# Interface edits in a nanobody designed against a gene transfer agent protein

The target is a gene transfer agent family protein from Sphingomonadales.

Target sequence: MSGAVNSARGEAALELGGETLRLRPSFAALVAAEEEPGPLFELVDRAADGKLSLSDIAALFWHCLVDPPGGLTREALGEAIVEAGLAKLSPVLRGILKQILGGR

Starting nanobody, numbered sequentially along the chain: QVQLAESGGGLVQPGGSLRLSCSASGGIDVFFNMGWYRQAPGKQRELVASISLLIEGYTNYADSVKGRFTISRDNVEKRVYLEMNNLKPEDTAVYYCNARVGLNSYWGQGTQVTVSS

Here is the predicted structure of the unmutated complex.
Amino acid sequence: MSGAVNSARGEAALELGGETLRLRPSFAALVAAEEEPGPLFELVDRAADGKLSLSDIAALFWHCLVDPPGGLTREALGEAIVEAGLAKLSPVLRGILKQILGGR
Amino acid sequence: QVQLAESGGGLVQPGGSLRLSCSASGGIDVFFNMGWYRQAPGKQRELVASISLLIEGYTNYADSVKGRFTISRDNVEKRVYLEMNNLKPEDTAVYYCNARVGLNSYWGQGTQVTVSS
Repeated sequence: MSGAVNSARGEAALELGGETLRLRPSFAALVAAEEEPGPLFELVDRAADGKLSLSDIAALFWHCLVDPPGGLTREALGEAIVEAGLAKLSPVLRGILKQILGGR
Repeated sequence: QVQLAESGGGLVQPGGSLRLSCSASGGIDVFFNMGWYRQAPGKQRELVASISLLIEGYTNYADSVKGRFTISRDNVEKRVYLEMNNLKPEDTAVYYCNARVGLNSYWGQGTQVTVSS
């Protein structure tokens, strides 16, 4: 049961494959995304240098999902990102990164 | 196809100033990062300055230009600028605009900057 995107809570909408996905870069989501010492720091550094990879973006979106549609897999999300194209997703990425760095 | 267009190069005396401008077909909002590189004859292309289009306020500069050059983005005109002040003969080079989305990189054709006493 997905709710409306709440921008006051730092949520963003990701439009993929006719679905509207809610993303929230909460502390818990970012901890879950952590795989190596300082992954947020390294991710931000790569983002600032314009060097985010497809893998970076898929991981960020996956761990920030809020109440995703039933049956959505990490692989299906990745395929949808490739189909949509990274250029189309730049505004969503910008919004999420702004929330991460600006706090809330 | 992405096409980058540079302008603002030219001949200037030492201590002078120039402002380079870069735009992209279809606009710049799709890019993660934009920047300026330069290449002098017989040398390799080197980063001069870059600006994040994903994270506001993040810029990088080569040590040789810090304090003299400023990179900026104009959100109304959808352009990236390089303001070059206190120019020196060693700044003479072809200056190239660069834009990135993901790991893909796009380049302009370059604009000549010549600093000559």

All structures here are computed rather than measured, so every effect on binding is a prediction.

## 1. Position 52

The first variant changes S to D at position 52 in CDR2, and the modelled interaction becomes much weaker. In the starting design, which remains the template, S52 rests against target A48, but the variant has no reliable pose. A carboxylate is probably costly to bury against an alanine, particularly with the target's acidic D49 next along the helix.

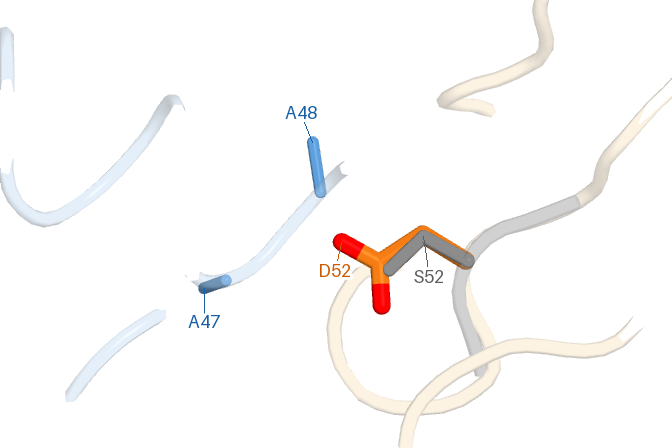
S to D at position 52 beside target A47 and A48, with the old side chain gray, the new one orange and target residues blue. In every panel, a dashed line is a polar contact in that particular model; the description keeps to bonds found in a majority of the models.

## 2. Positions 32 and 55

With F to V at position 32 in CDR1 and I to Y at position 55 in CDR2, the nanobody is far less likely to bind, by the model. The template's F32 contacts target G50, L52, I57, S90 and L93, while its I55 meets A47, A48, L97 and L101. The variant cannot be placed confidently. Valine may leave a gap, or tyrosine may crowd its site.

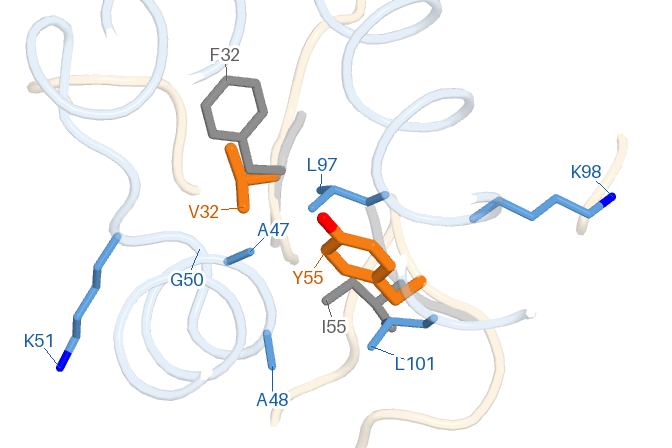
F to V at position 32 and I to Y at position 55, overlaid on the template's pose near target A48, G50 and L97.

## 3. Positions 33 and 58

Combining N to D at position 33 in CDR1 with Y to V at position 58 in CDR2 sharply weakens the modelled interaction. Binder N33 hydrogen-bonds to the target's A48 backbone and touches D49 and G50, and Y58 lies against A48. No dependable pose results. Aspartate loses the amide donor and could repel D49, although the missing ring may matter too.

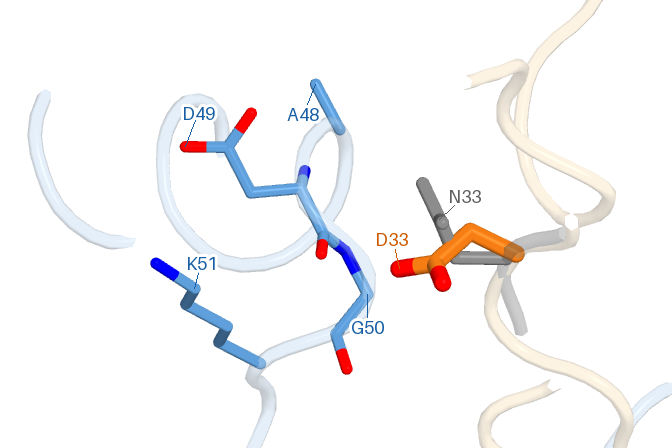
N to D at position 33, superimposed on the template's pose by target A48, D49 and G50.

## 4. Position 58

On its own, Y to L at position 58 makes binding much less likely, by the model, and leaves the pose uncertain. Hydrophobicity alone is evidently insufficient: a flat ring may cover target A48 in a way that a branched side chain cannot.

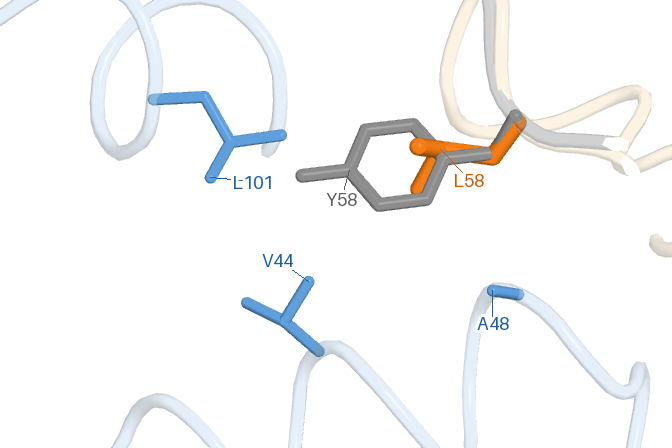
Y to L at position 58, with target V44, A48 and L101.

## 5. Positions 31 and 101

After F to Y at position 31 in CDR1 and V to M at position 101 in CDR3, the modelled interaction is essentially unchanged. Either ring only grazes target R94, and methionine meets target L86 and A87 as valine does. Binder N33 loses touch with target G50. The template stays as it is.

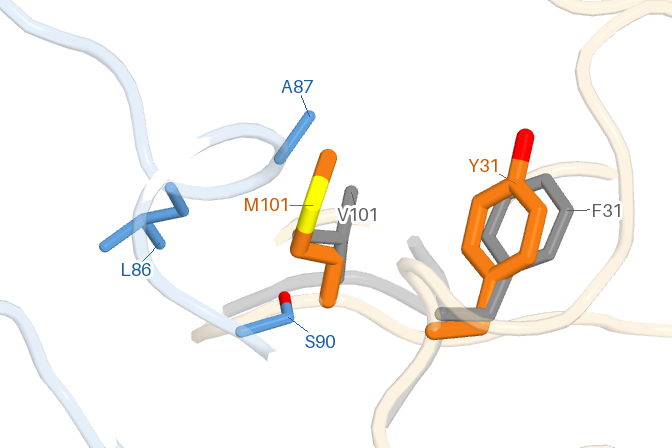
F to Y at position 31 and V to M at position 101, near target L86, A87 and S90.

## 6. Positions 54 and 58

The variant with L to I at position 54 in CDR2 and Y to S at position 58 is far less likely to bind, by the model. Binder L54 lies against target R94 and L97 in the template, whereas the variant finds no trustworthy pose. Losing the ring over A48 could be enough, so the effect of isoleucine remains unknown.

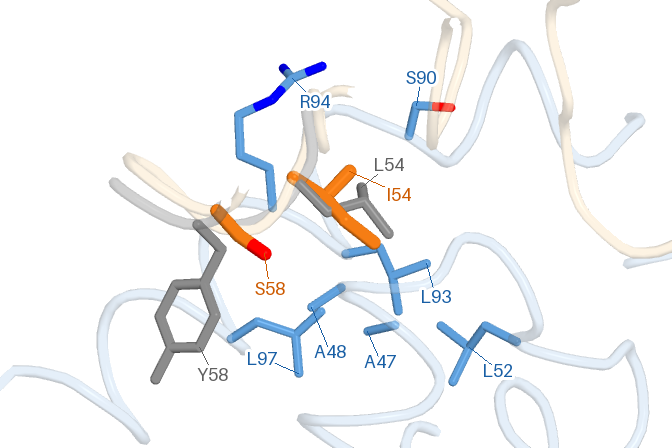
L to I at position 54 and Y to S at position 58, beside target A48, R94 and L97.

## 7. Positions 31 and 32

The modelled interaction weakens greatly with F to Q at position 31 and F to T at position 32, and the pose becomes unreliable. Binder F31 hardly reaches the target, which makes F32 the likelier source of the loss. Threonine, like valine, may be too short to reach target L52, I57 and L93.

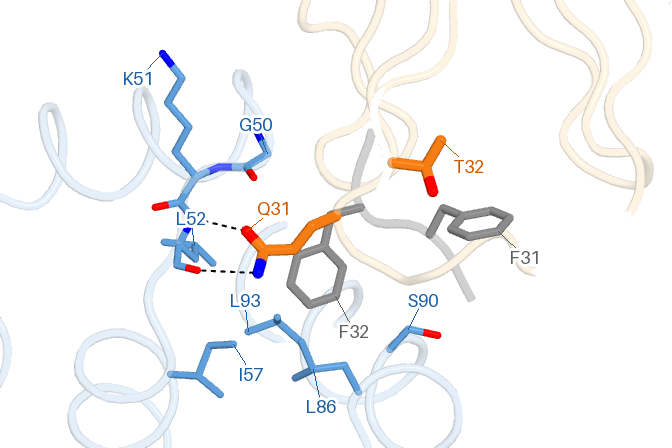
F to Q at position 31 and F to T at position 32, with target L52, I57 and L93.

## 8. Positions 53 and 100

Pairing L to R at position 53 in CDR2 with R to N at position 100 in CDR3 gives a weaker modelled interaction. The template's L53 backbone hydrogen-bonds to target R94, and its R100 brushes D49, G50 and K51. The variant lacks a credible pose, perhaps because a positive charge arrives near R94 while another is removed near D49.

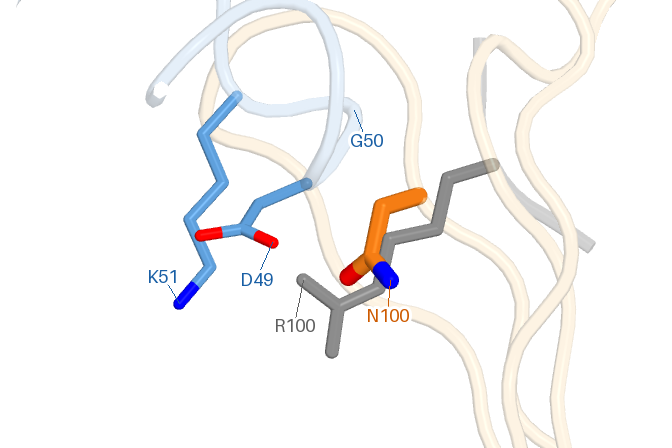
R to N at position 100, next to target D49, G50 and K51.

## 9. Position 58

With Y to A at position 58, the nanobody is less likely to bind, by the model. Alanine still touches target A48, and the setback is milder than with leucine. It may avoid an awkward fit while covering less surface than tyrosine.

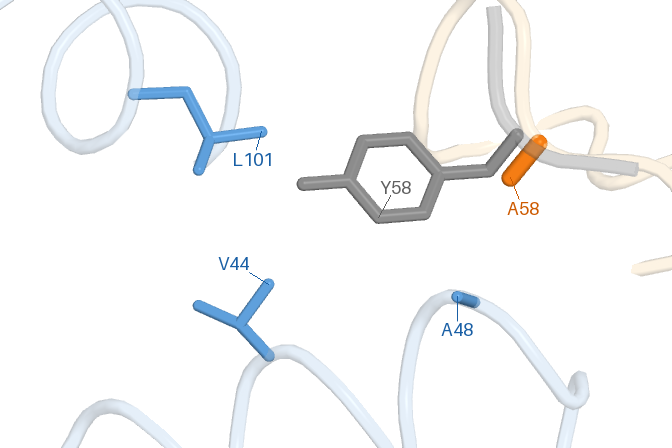
Y to A at position 58, with target V44, A48 and L101.

## 10. Positions 32 and 103

Introducing F to H at position 32 and L to G at position 103 in CDR3 strengthens the modelled interaction, and this variant becomes the template. Histidine exchanges phenylalanine's broad packing for a hydrogen bond to target S90. Glycine gives up leucine's contact with target K51 and bonds to G50, backbone to backbone.

Elsewhere, binder V30 gains target L86, L54 gains L93, and S52 hydrogen-bonds to the A48 backbone, while N33 loses G50 and I55 loses L97. A polar ring and a more flexible CDR3 may let the loops settle better, but neither edit is tested alone.

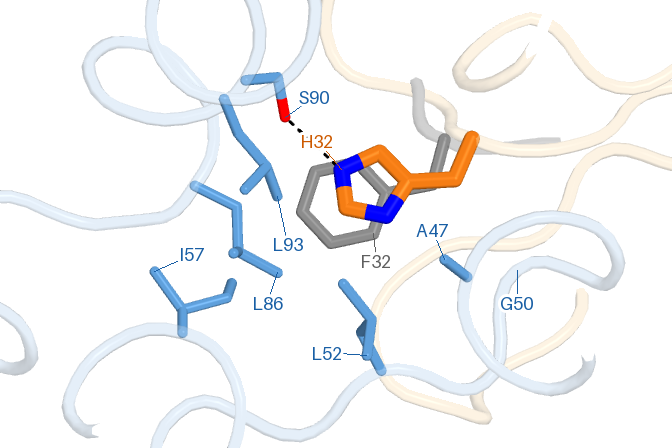
F to H at position 32, among target G50, L52, I57 and S90.

## 11. Positions 33 and 53

By the model, N to L at position 33 with L to F at position 53 makes binding far less likely. No convincing pose emerges. Leucine cannot reproduce the hydrogen bond from binder N33 to the target's A48 backbone, and phenylalanine may disturb the nanobody's backbone bond to R94.

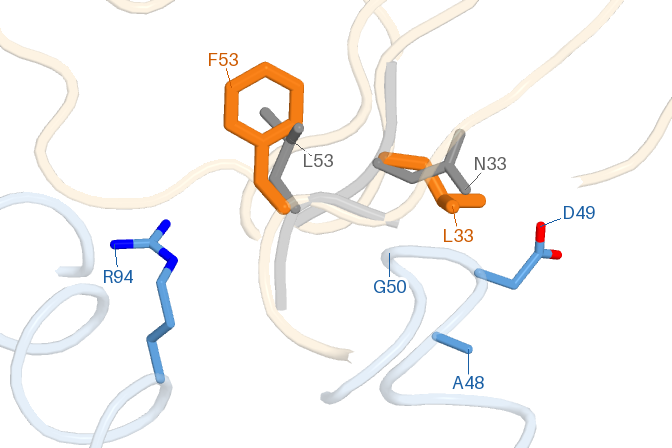
N to L at position 33 and L to F at position 53, overlaid on the template's pose near target A48, D49 and R94.

## 12. Positions 54 and 100

The edits L to M at position 54 and R to W at position 100 weaken the modelled interaction. Methionine keeps leucine's contacts with target L93 and R94 but loses A47 and L97. Tryptophan leans on target G50 and hydrogen-bonds to its backbone, replacing arginine's bond to the D49 backbone.

Binder N33 gains a bond to the G50 backbone and V101 gains A87. These additions apparently fail to offset the losses, which include the contacts of binder V30 with L86 and N33 with D49, and a salt bridge from binder E56 to target K98.

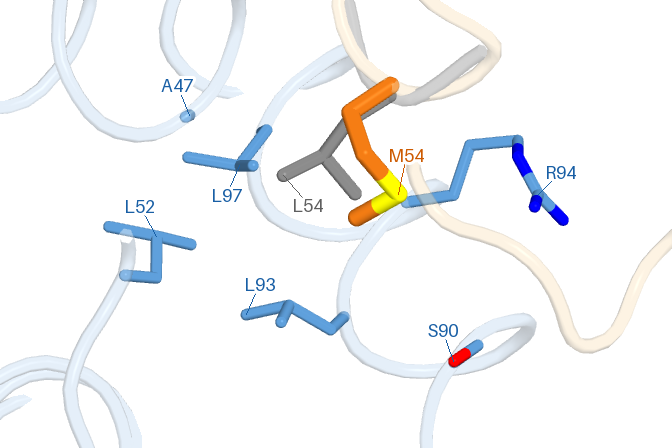
L to M at position 54, with target A47, L93, R94 and L97.

## 13. Positions 29 and 54

A variant carrying D to Y at position 29 in CDR1 and L to V at position 54 is much less likely to bind, by the model, and has no dependable pose. Binder D29 bonds through its backbone to target R94, whose charge it may also complement. Tyrosine removes that negative charge, and valine may be too short to span target A47, L93 and L97.

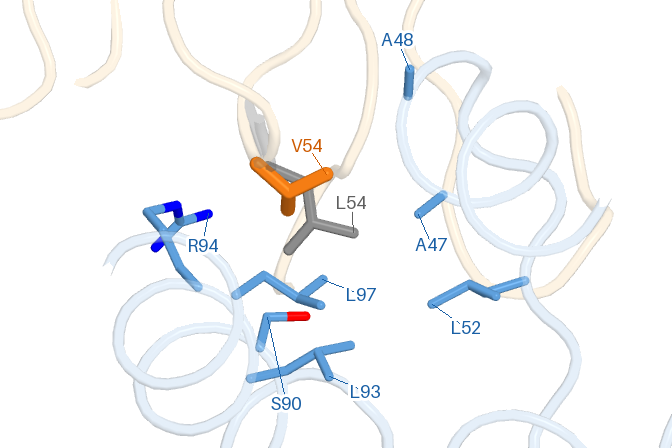
L to V at position 54, placed on the template's pose beside target A47, L93 and L97.

## 14. Position 54

The single edit L to H at position 54 leaves the modelled interaction far weaker and the pose unresolved. Leucine sits among target A47, L93, R94 and L97, a largely nonpolar setting that probably suits neither the shape nor the polarity of an imidazole.

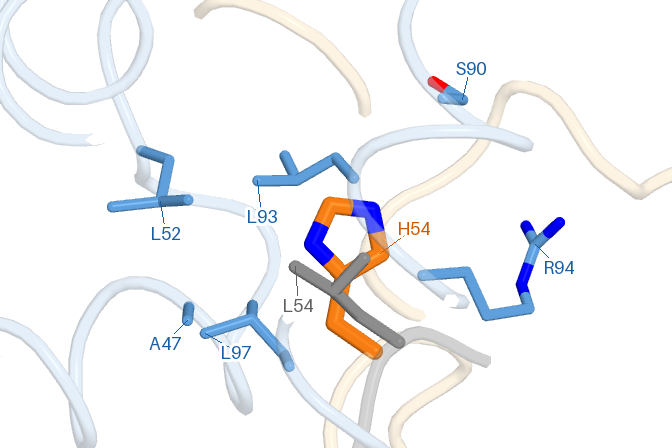
L to H at position 54, superimposed on the template's pose with target A47, L93, R94 and L97.

## 15. Position 102

With G to L at position 102 in CDR3, the nanobody is more likely to bind, by the model, and the edit enters the template. The bond between this residue's backbone and that of target G50 persists, while the new side chain reaches the target's L54 and L86. The gain plausibly comes from burying hydrophobic surface without sacrificing the polar contact.

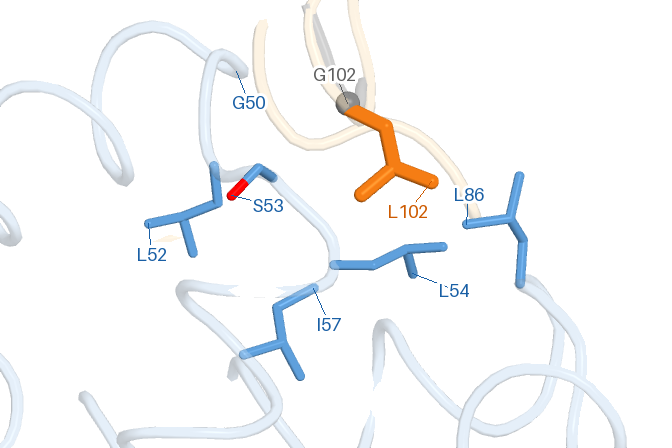
G to L at position 102, near target G50, L54 and L86.

## 16. Positions 31 and 52

Together, F to Q at position 31 and S to G at position 52 greatly weaken the modelled interaction, leaving no reliable pose. Glycine lacks the side chain with which binder S52 touches target A48 and can bond to its backbone. Although F31 only skims target R94, both variants containing Q31 fare poorly, so that edit may also contribute.

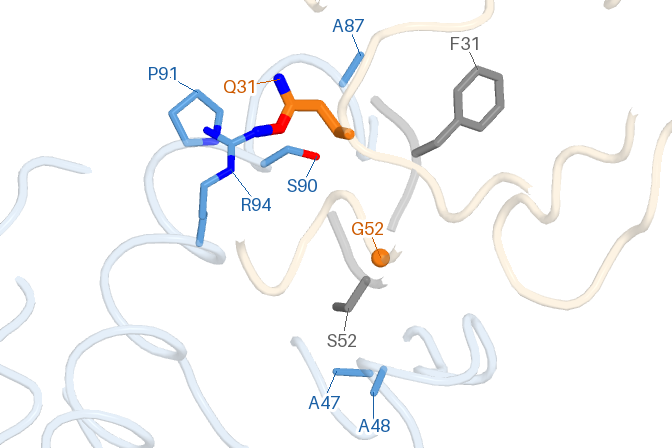
F to Q at position 31 and S to G at position 52, with target A48, S90 and R94.

## 17. Positions 53 and 55

The modelled interaction grows stronger with L to S at position 53 and I to V at position 55, and both edits join the template. Serine keeps the backbone bond to target R94. Valine retains isoleucine's contacts with target V44 and A48 but not A47 or L101.

Binder L54 gains target S90 and loses R94, while the backbone bonds from binder D29 to R94 and V30 to S90 disappear. Smaller side chains may seat CDR2 more comfortably, but the contacts do not readily explain the gain.

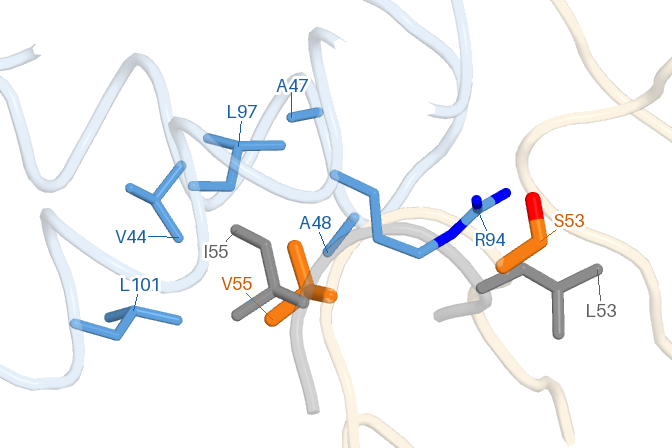
L to S at position 53 and I to V at position 55, beside target V44, A48 and R94.

## 18. Positions 54 and 101

Binding becomes far less likely, by the model, with L to Y at position 54 and V to R at position 101. The variant cannot be positioned with confidence. Tyrosine may overfill leucine's site among target A47, S90, L93 and L97, while arginine brings a charge to valine's nonpolar contact with target L86.

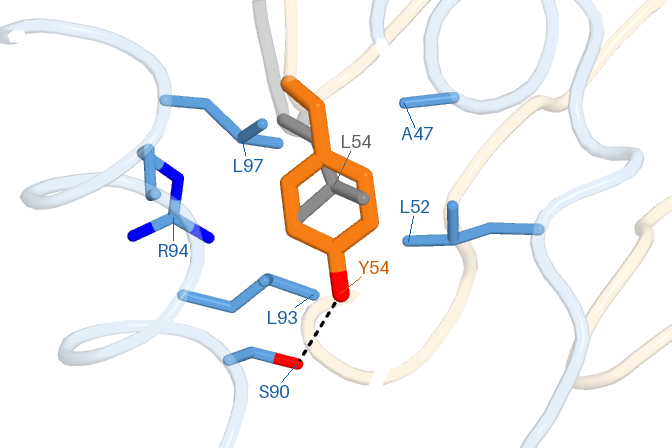
L to Y at position 54, with target A47, S90, L93 and L97.

## 19. Position 101

Made alone, V to M at position 101 weakens the modelled interaction. Both residues touch target L86, so the contacts offer no explanation. The same edit makes little difference alongside Y31 in variant 5, suggesting that its effect depends on context, perhaps on the neighbouring binder L102.

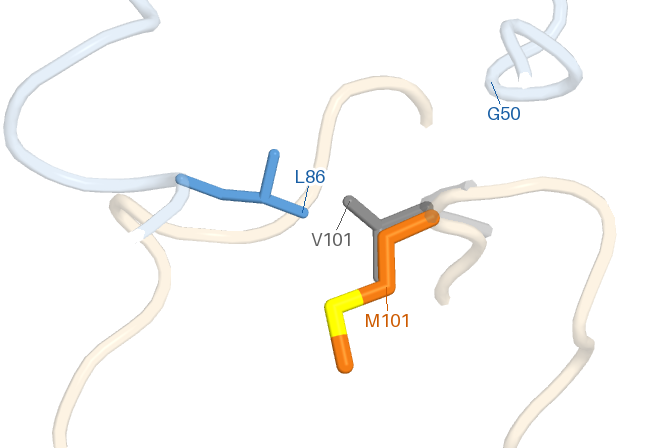
V to M at position 101, by target G50 and L86.

## The resulting design

Variant 17 is the best overall, carrying H32, S53, V55, L102 and G103. By the model it is far more likely to bind than the starting nanobody, although its interface is predicted with only moderate confidence.

Final sequence: QVQLAESGGGLVQPGGSLRLSCSASGGIDVFHNMGWYRQAPGKQRELVASISSLVEGYTNYADSVKGRFTISRDNVEKRVYLEMNNLKPEDTAVYYCNARVLGNSYWGQGTQVTVSS

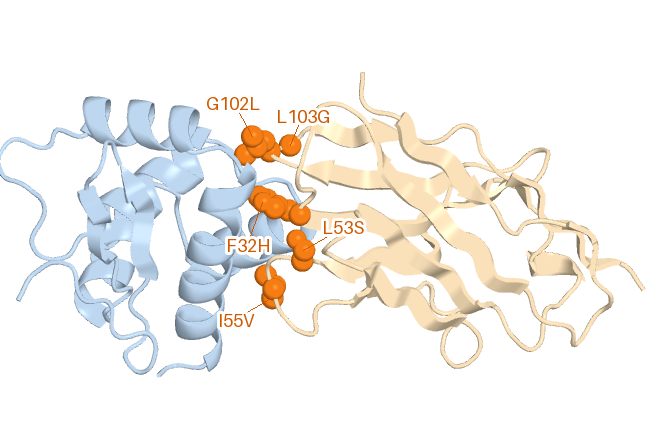
The final complex, with the target pale blue, the nanobody pale orange and side chains that differ from the start as orange spheres.

## What the target wants from a binder

The predictions favor hydrogen bonds to the target's backbone from A48 to G50, flanked by well-fitted hydrophobic contacts. Binder N33 and S52 supply small, neutral polar groups for A48, R100 bonds to D49, and the backbones of L102 and G103 pair with G50. Binder H32 offers a polar ring to target S90, and the S53 backbone engages R94.

For packing, the model prefers leucine at binder position 54 against target A47, L93 and L97, and at position 102 against target L54 and L86. Tyrosine at position 58 covers A48, while compact valines at positions 55 and 101 meet V44 and L86, respectively.

Single edits argue against aspartate at position 52, histidine at 54, leucine or alanine at 58 and, in the final setting, methionine at 101. Paired edits suggest, less firmly, avoiding short branched residues at position 32, replacement of N33, and bulky side chains at 53 and 55.